User: Which surface does this nanobody cover on its target, coenzyme PQQ synthesis D from Thermoanaerobacterium?

Target: MRYKKNNYVFIRKENDEEYLLYNSKKNETLLMNDIGYIIFEFAIKYENLDDIIYNVCKFTGDDIDSAKYTIKNFIDELIDKEIIIKVEKYE

Starting nanobody: EVQLQASGGGFVQPGGSLRLSCAASGASSDTSTMGWFRQAPGKEREFVSAINIGPLKGHYYADSVKGRFTISRDNSKNTVYLQMNSLRAEDTATYYCAWWDSFFLSIQPRYWGQGTQVTVSS

In silico complex, binder last:
């Protein structure tokens, strides 16, 4: 399952640990920590959930079996908040 | 429901150290974050520090405490510690433990502990 950034979402780095996220369609501003940002960036970069999890854990140095549900749960939150959108693979 | 039990406050001279503890019970979220806010008399409650308590590592500090305070967790417990070194008079406040179920820091903490008083005075 591939994801892409919602076109109405804009992200600005505030410092090394914090990212400001504005959803212009919802008129909603959120502050995301650096771990949340890494999960977001890899979610829109890789082609399926397994690759997303693998690469997040490779980057953070976490064990895959320990972190996979945490990563999946945050991806679900990103979808819920309309920050990322599911994309079908047969385009 | 999550319950937070904070302890470790006290009276200390400038330059001294204190260690706060916060134990969580009832927490069940994989994306949980715990941390500390403080409130001095007549001032608004302000962020101090936060740490991710799930498998993914991350810790965060307000600029006013960077280099002096260290947040940590006990991996075998739902307990977070704030080591406060080089304390100053302006660190005097009631310190509140807080809990979030997200990696978004802008979300109001879902649960708060009762405050513990830290007083830094000569």
């Amino acid at each position: 399952m591939r994801y892409k950034k919602n076109n109405y979402v804009f992200i600005r780095k505030e410092n090394d640990e914090e990212y400001l996220l504005y959803n212009s369609k919802k008129n909603e501003t959120l502050l995301m920590n650096d771990i949340g940002y890494i999960i977001f960036e890899f979610a829109i970069k890789y082609e399926n959930l397994d690759d997303i999890i693998y690469n997040v854990c490779k980057f953070t140095g976490d064990d895959i079996d320990s972190a996979k549900y945490t990563i999946k749960n945050f991806i679900d939150e990103l979808i819920d908040k309309e920050i990322i959108i599911k994309v079908e693979k047969y385009e | 429901e999550v319950q937070l039990q904070a302890s470790g406050g006290g009276f200390v001279q400038p330059g001294g150290s204190l260690r706060l503890s916060c134990a969580a019970s009832g927490a069940s979220s994989d994306t949980s974050t715990m941390g500390w806010f403080r409130q001095a008399p007549g001032k608004e409650r302000e962020f101090v520090s936060a740490i991710n308590i799930g498998p993914l590592k991350g810790h965060y500090y307000a600029d006013s405490v960077k280099g002096r305070f260290t947040i940590s967790r006990d991996n075998s417990k739902n307990t977070v510690y704030l080591q406060m070194n080089s304390l100053r008079a302006e660190d005097t406040a009631t310190y509140y433990c807080a809990w979030w179920d997200s990696f978004f820091l802008s979300i109001q903490p879902r649960y708060w502990g009762q405050g513990t008083q830290v007083t830094v005075s000569s």

Advisor: It covers a helical face that includes target I35, T70, F74 and E77, and the neighboring strand from L30 to N33. Every structure and binding verdict here is computed, not measured. Numbering is sequential along each chain rather than by antibody convention, and each step is compared with the reference, the best design so far.

User: Is L56W with F104H an upgrade?

Advisor: No, a large predicted downgrade. Binder L56 in CDR2 rests against target I35, D62, A67 and T70, while F104 in CDR3 occupies a largely hydrophobic patch including target L30, M32 and F74. The variant has no reliable bound model. Extra bulk at 56 or polarity at 104 could be responsible.

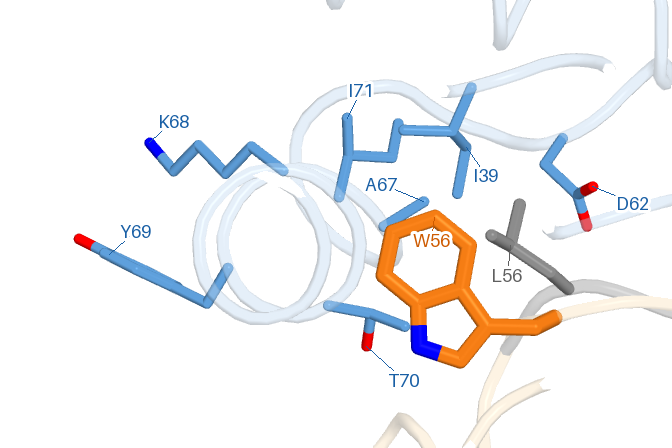
L56W laid onto the earlier pose near target D62, A67 and T70, with the old side chain gray, the new one orange and target residues blue. Throughout, dashed lines are the polar contacts of just the one model drawn; the text follows the consensus of the predictions, so the two can differ.

User: Is N52S with S106Y harmful or helpful?

Advisor: Very harmful, the predictions suggest. Binder N52 grazes target N33 and I35, and binder S106 lies against target L30 and hydrogen-bonds to the L31 backbone. The variant cannot be placed confidently. Tyrosine may crowd the strand, though neither edit is isolated.

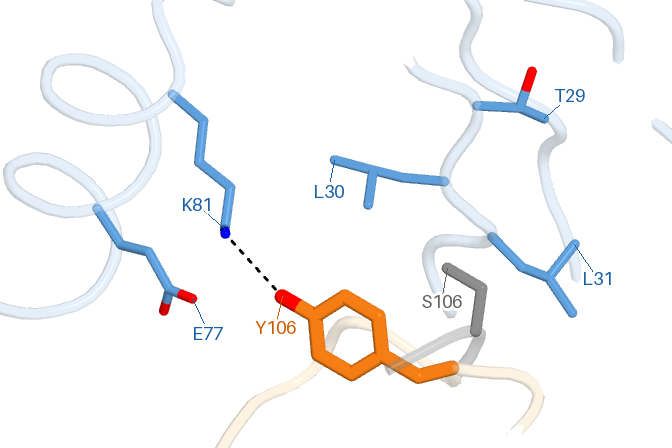
S106Y beside target T29, L30 and L31.

User: What's the likely effect of S102G?

Advisor: Likely a large loss in predicted binding. Binder S102 hydrogen-bonds to target E77, and glycine has no hydroxyl. That loss, or added flexibility, may matter in this particular loop, but no dependable complex emerges to show why.

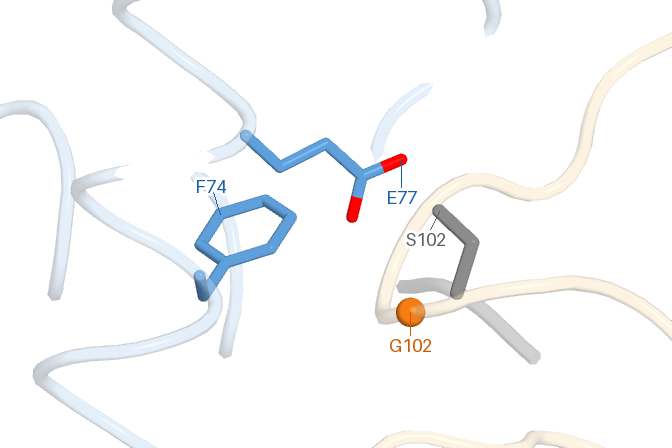
S102G near target F74 and E77.

User: Evaluate S102G with F104L: better binder, worse binder, or equivalent?

Advisor: A much worse binder, as modelled. The serine that bonds to target E77 and the ring that meets target M32 and F74 both go, leaving the pose uncertain. S102G alone already fares badly on this reference, so this says little about leucine.

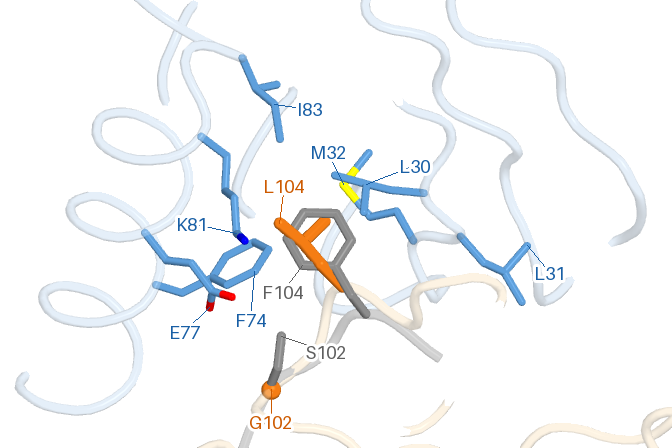
F104L and S102G near target M32, F74 and E77.

User: Should I prioritize F104V when choosing which binders to make?

Advisor: No, deprioritize it; predicted binding falls sharply. Binder F104 spans target L30, M32, F74, E77, K81 and I83, whereas the valine variant finds no convincing placement. Valine is hydrophobic but short and branched near the backbone, so it may not reach far enough.

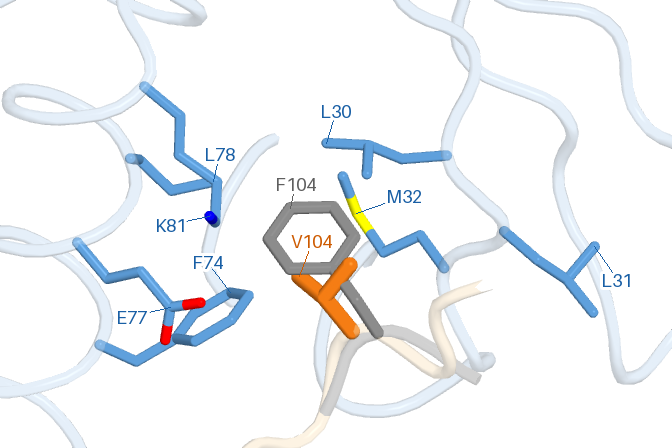
F104V facing target L30, M32 and F74.

User: Tell me if D101A with F103M compromises binding.

Advisor: It doesn't; it greatly strengthens predicted binding, and this becomes the reference. Binder D101 only brushes target E77, and alanine makes no lasting contact. Binder F103 forms backbone hydrogen bonds with target N33 and touches I35, G36, I39, T70 and F74; methionine retains just F74.

Elsewhere, binder N52 and H59 gain hydrogen bonds to target N33 and E17, respectively. Binder Y60 shifts from target E17 to E18 and loses its bond to N33, and binder D30 loses its backbone bond to target T70. Removing a negative charge near E77 may help, as may a flexible methionine that lets the loops resettle, but neither edit can be credited alone.

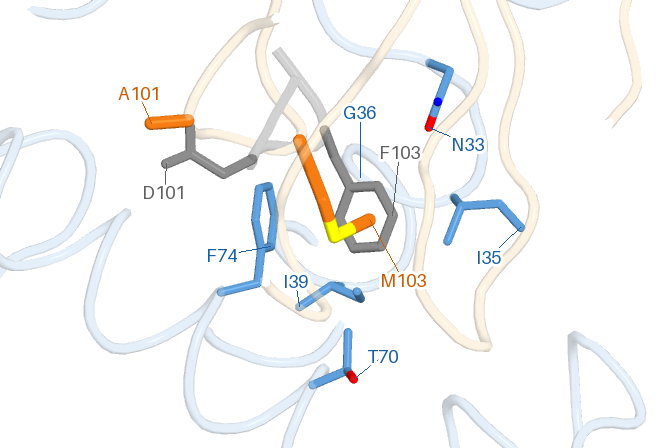
F103M and D101A with target N33, I39 and F74.

User: Is L105S with I107K an upgrade?

Advisor: No, a steep downgrade in the predictions, with no trustworthy pose. Binder L105 contacts target L31 and pairs with its backbone, while binder I107 skims target T29. Serine may remove hydrophobic support for that pairing, although the added charge could also contribute.

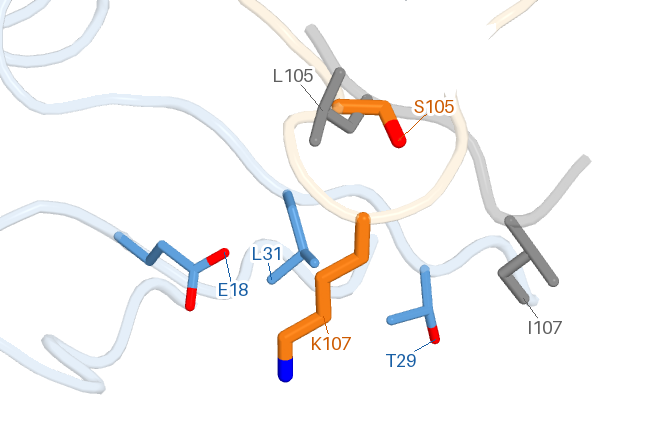
L105S and I107K near target E18, T29 and L31.

User: Is S102Y with L105R harmful or helpful?

Advisor: Strongly harmful to predicted binding. A bulky ring replaces the serine bonded to target E77, and a charged chain replaces the leucine against target L31. Either could fit poorly, but the new contacts cannot be modelled reliably.

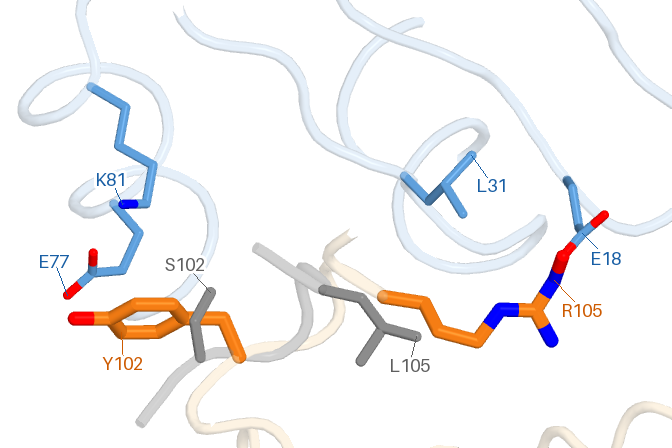
L105R and S102Y with target E18, L31 and E77.

User: What's the likely effect of T31V?

Advisor: A large loss in binding is expected. Binder T31 in CDR1 lightly touches target T70, N73 and F74. Valine sits more firmly on T70, and binder S106 gains a bond to the target L31 backbone. However, binder D30 loses its packing against target T70, and binder N52 and H59 lose their hydrogen bonds. A closer local contact seems to unsettle CDR2.

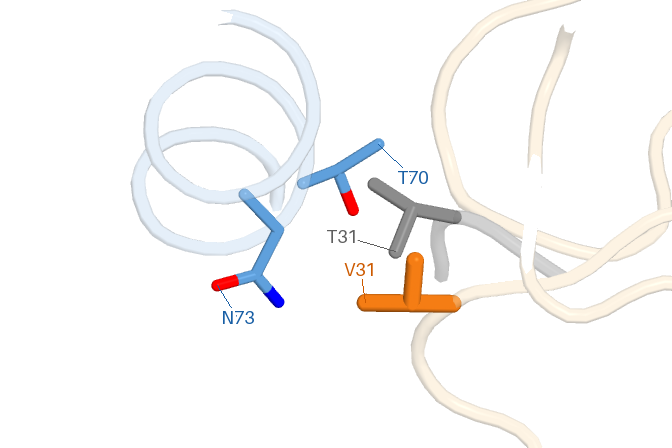
T31V near target T70 and N73, with the old binder laid onto the new pose.

User: Evaluate M103L with F104I: better, worse, or equivalent?

Advisor: Far worse, by prediction, with no credible bound arrangement. Binder M103 and F104 both contact target F74, and the ring also reaches target L78 and I83. Both replacements remain hydrophobic, which suggests that shape matters at one or both positions.

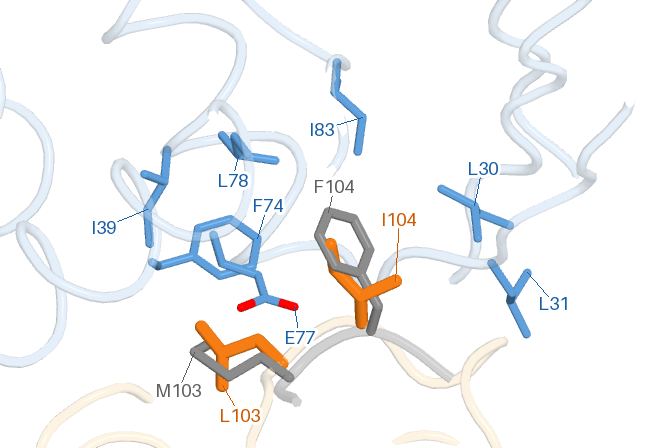
F104I and M103L around target F74, L78 and I83.

User: Should I prioritize F104L with L105I?

Advisor: Yes, prioritize it; predicted binding rises, and both edits enter the reference. Binder L104 keeps target L30, M32 and F74 while giving up E77, L78, K81 and I83. Binder I105 preserves the packing and backbone bond with target L31. Leucine may fit the patch more easily, and isoleucine generally suits strands, but the contacts alone don't explain the gain.

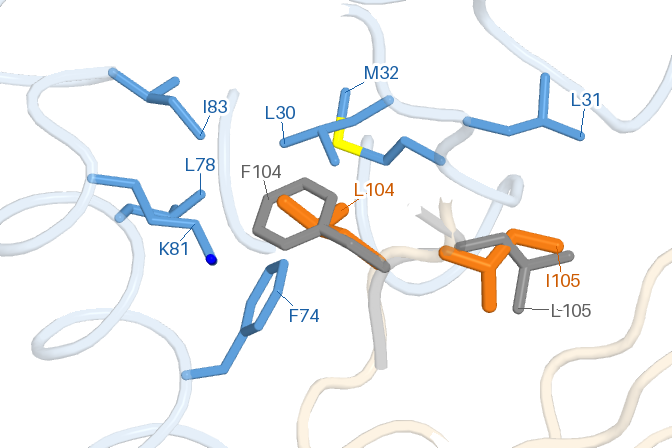
F104L and L105I against target L30, L31, M32 and F74.

User: Tell me if G58R with M103F compromises binding.

Advisor: Yes, modelled binding is severely compromised, and the pose becomes uncertain. Binder G58 sits just within reach of target N33 and I35, where arginine may lack room. Binder M103 touches target F74. Phenylalanine fits there in the starting design, so it cannot simply be blamed.

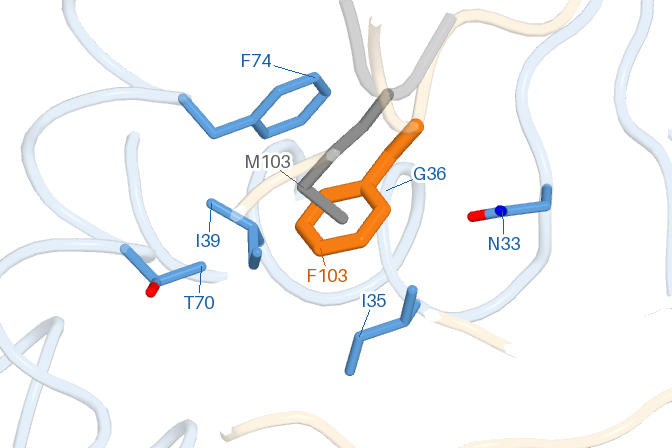
M103F near target N33, I35 and F74.

User: Is S102G an upgrade on the current reference?

Advisor: Yes, a predicted upgrade, and it is carried forward. The serine's bond to target E77 disappears, but the backbones of binder M103 and L104 now hydrogen-bond to that glutamate. L104 also trades packing against target L30 for E77, while binder D30 loses its hold on target T70. Glycine plausibly lets the loop present its backbone to the carboxylate. The same edit fares badly in the starting design, so its value depends on the neighboring residues.

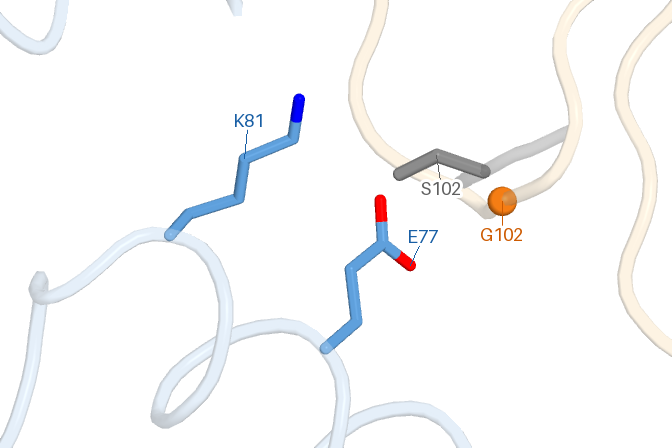
S102G beside target E77 and K81.

User: Is L56R with I105M harmful or helpful?

Advisor: Very harmful, apparently, with no reliable complex predicted. Binder L56 lies against target I35, D62 and T70, and binder I105 against target L31. Despite the nearby aspartate, arginine may suit the partly hydrophobic site poorly, though methionine could share the blame.

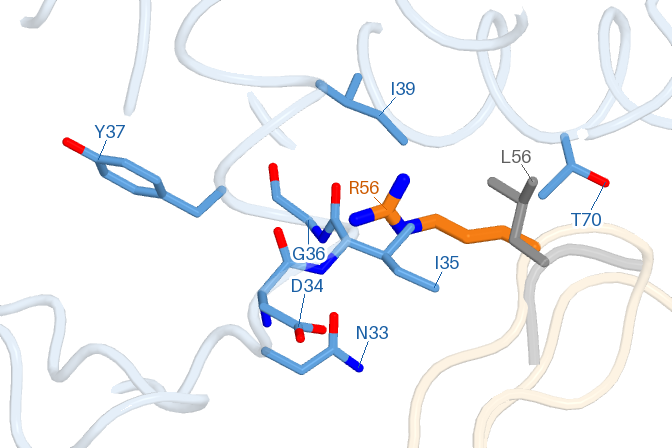
L56R laid onto the earlier pose near target D34, I35 and T70.

User: What's the likely effect of I105M with S106A?

Advisor: Likely a loss in computed binding. Methionine keeps the backbone bond and packing with target L31, and alanine, like serine, only grazes target T29 and L30. Binder L104 even gains contact with target K81. These contacts leave the decline unexplained.

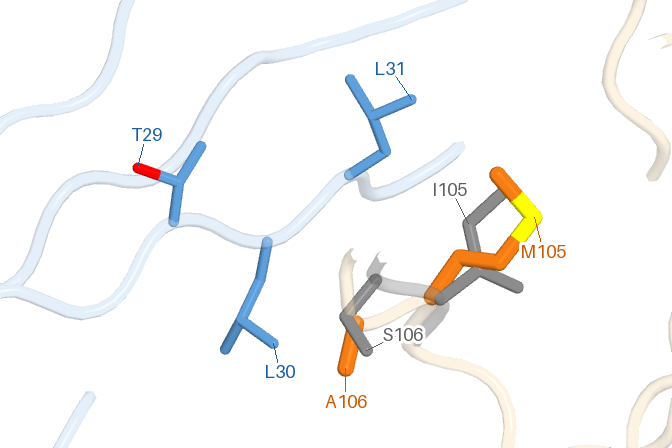
I105M and S106A along target T29, L30 and L31.

User: Evaluate G102T: better, worse, or equivalent?

Advisor: A much worse binder, as computed. Threonine presses against target E77, which glycine hardly meets, but the backbone bonds from binder M103 and L104 to E77 vanish. L104 also loses target L21, while binder P55 gains target A67. The added side chain probably obstructs the backbone's approach to the glutamate.

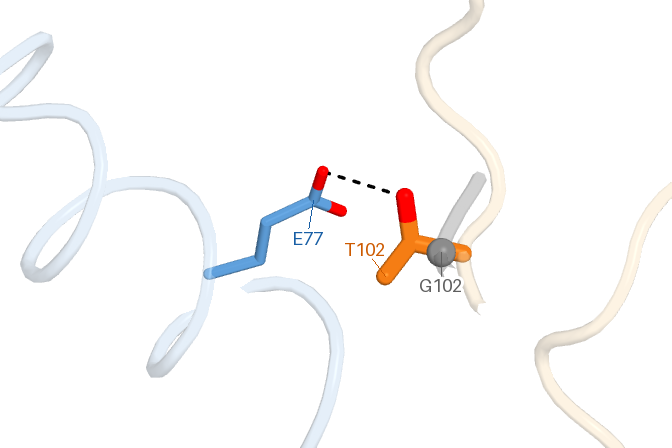
G102T next to target E77.

User: Should I prioritize L104H?

Advisor: No, deprioritize it; expected binding falls steeply. Binder L104 contacts target L21, M32 and F74 and both touches and hydrogen-bonds to E77. Histidine rests only on target L30. Its polar ring seems poorly matched to this hydrophobic patch.

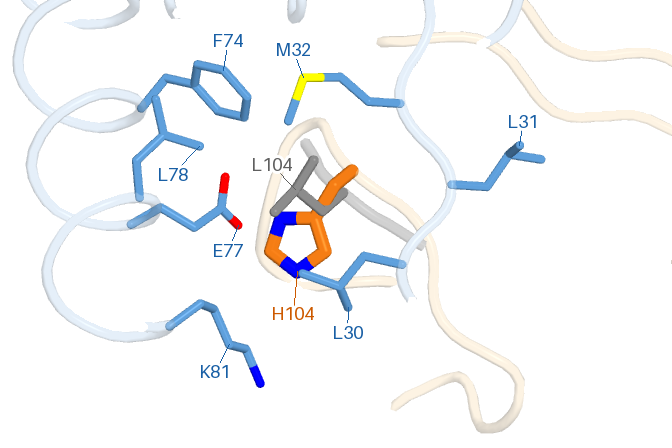
L104H among target L30, M32, F74 and E77.

User: Tell me if M103Y with L104F compromises binding.

Advisor: Yes, predicted binding is badly compromised. Binder M103 and L104 both touch target F74 and bond to E77 through their backbones; the variant has no dependable placement. The rings may crowd this loop, although F104 fits in earlier designs and the edits are not separated.

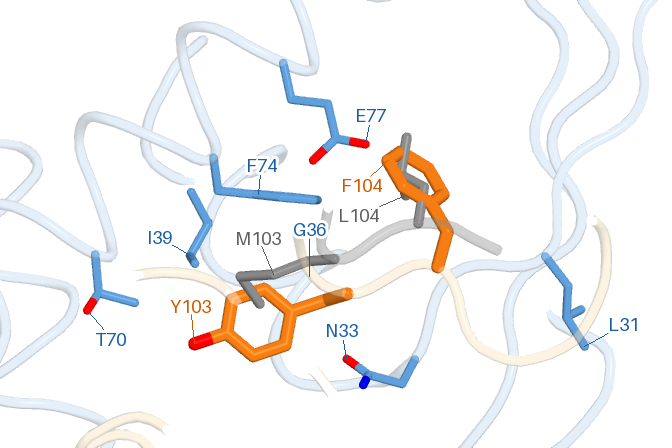
L104F and M103Y near target N33, F74 and E77.

User: Which design is best overall?

Advisor: The one carrying D101A, S102G, F103M, F104L and L105I, all in CDR3. It is predicted to bind far better than the start, with a confidently modelled interface.

Its sequence: EVQLQASGGGFVQPGGSLRLSCAASGASSDTSTMGWFRQAPGKEREFVSAINIGPLKGHYYADSVKGRFTISRDNSKNTVYLQMNSLRAEDTATYYCAWWAGMLISIQPRYWGQGTQVTVSS

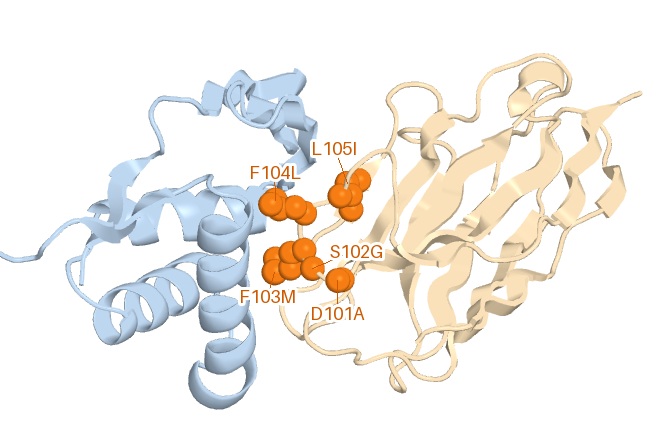
The whole final complex, with the target pale blue, the binder pale orange and side chains that differ from the start as orange spheres.

User: What does this target want from a binder?

Advisor: The predictions favor a CDR3 that combines backbone hydrogen bonds with nonaromatic hydrophobic side chains. Binder M103 meets target F74, binder L104 covers target L21, M32 and F74, and binder I105 pairs with target L31. With these and binder A101 in place, glycine is favored at 102, apparently letting the backbone reach target E77.

Outside CDR3, the favored design keeps binder P55 and L56 against the surface around target T70, polar N52 and H59 bonded to target N33 and E17, and framework Y60 along the target's strand.

The predictions argue against valine at binder 31, threonine at 102, and valine or histidine at 104. Bulky or charged replacements at 56 and polar ones at 105 also look unfavorable, although that evidence comes only from paired edits.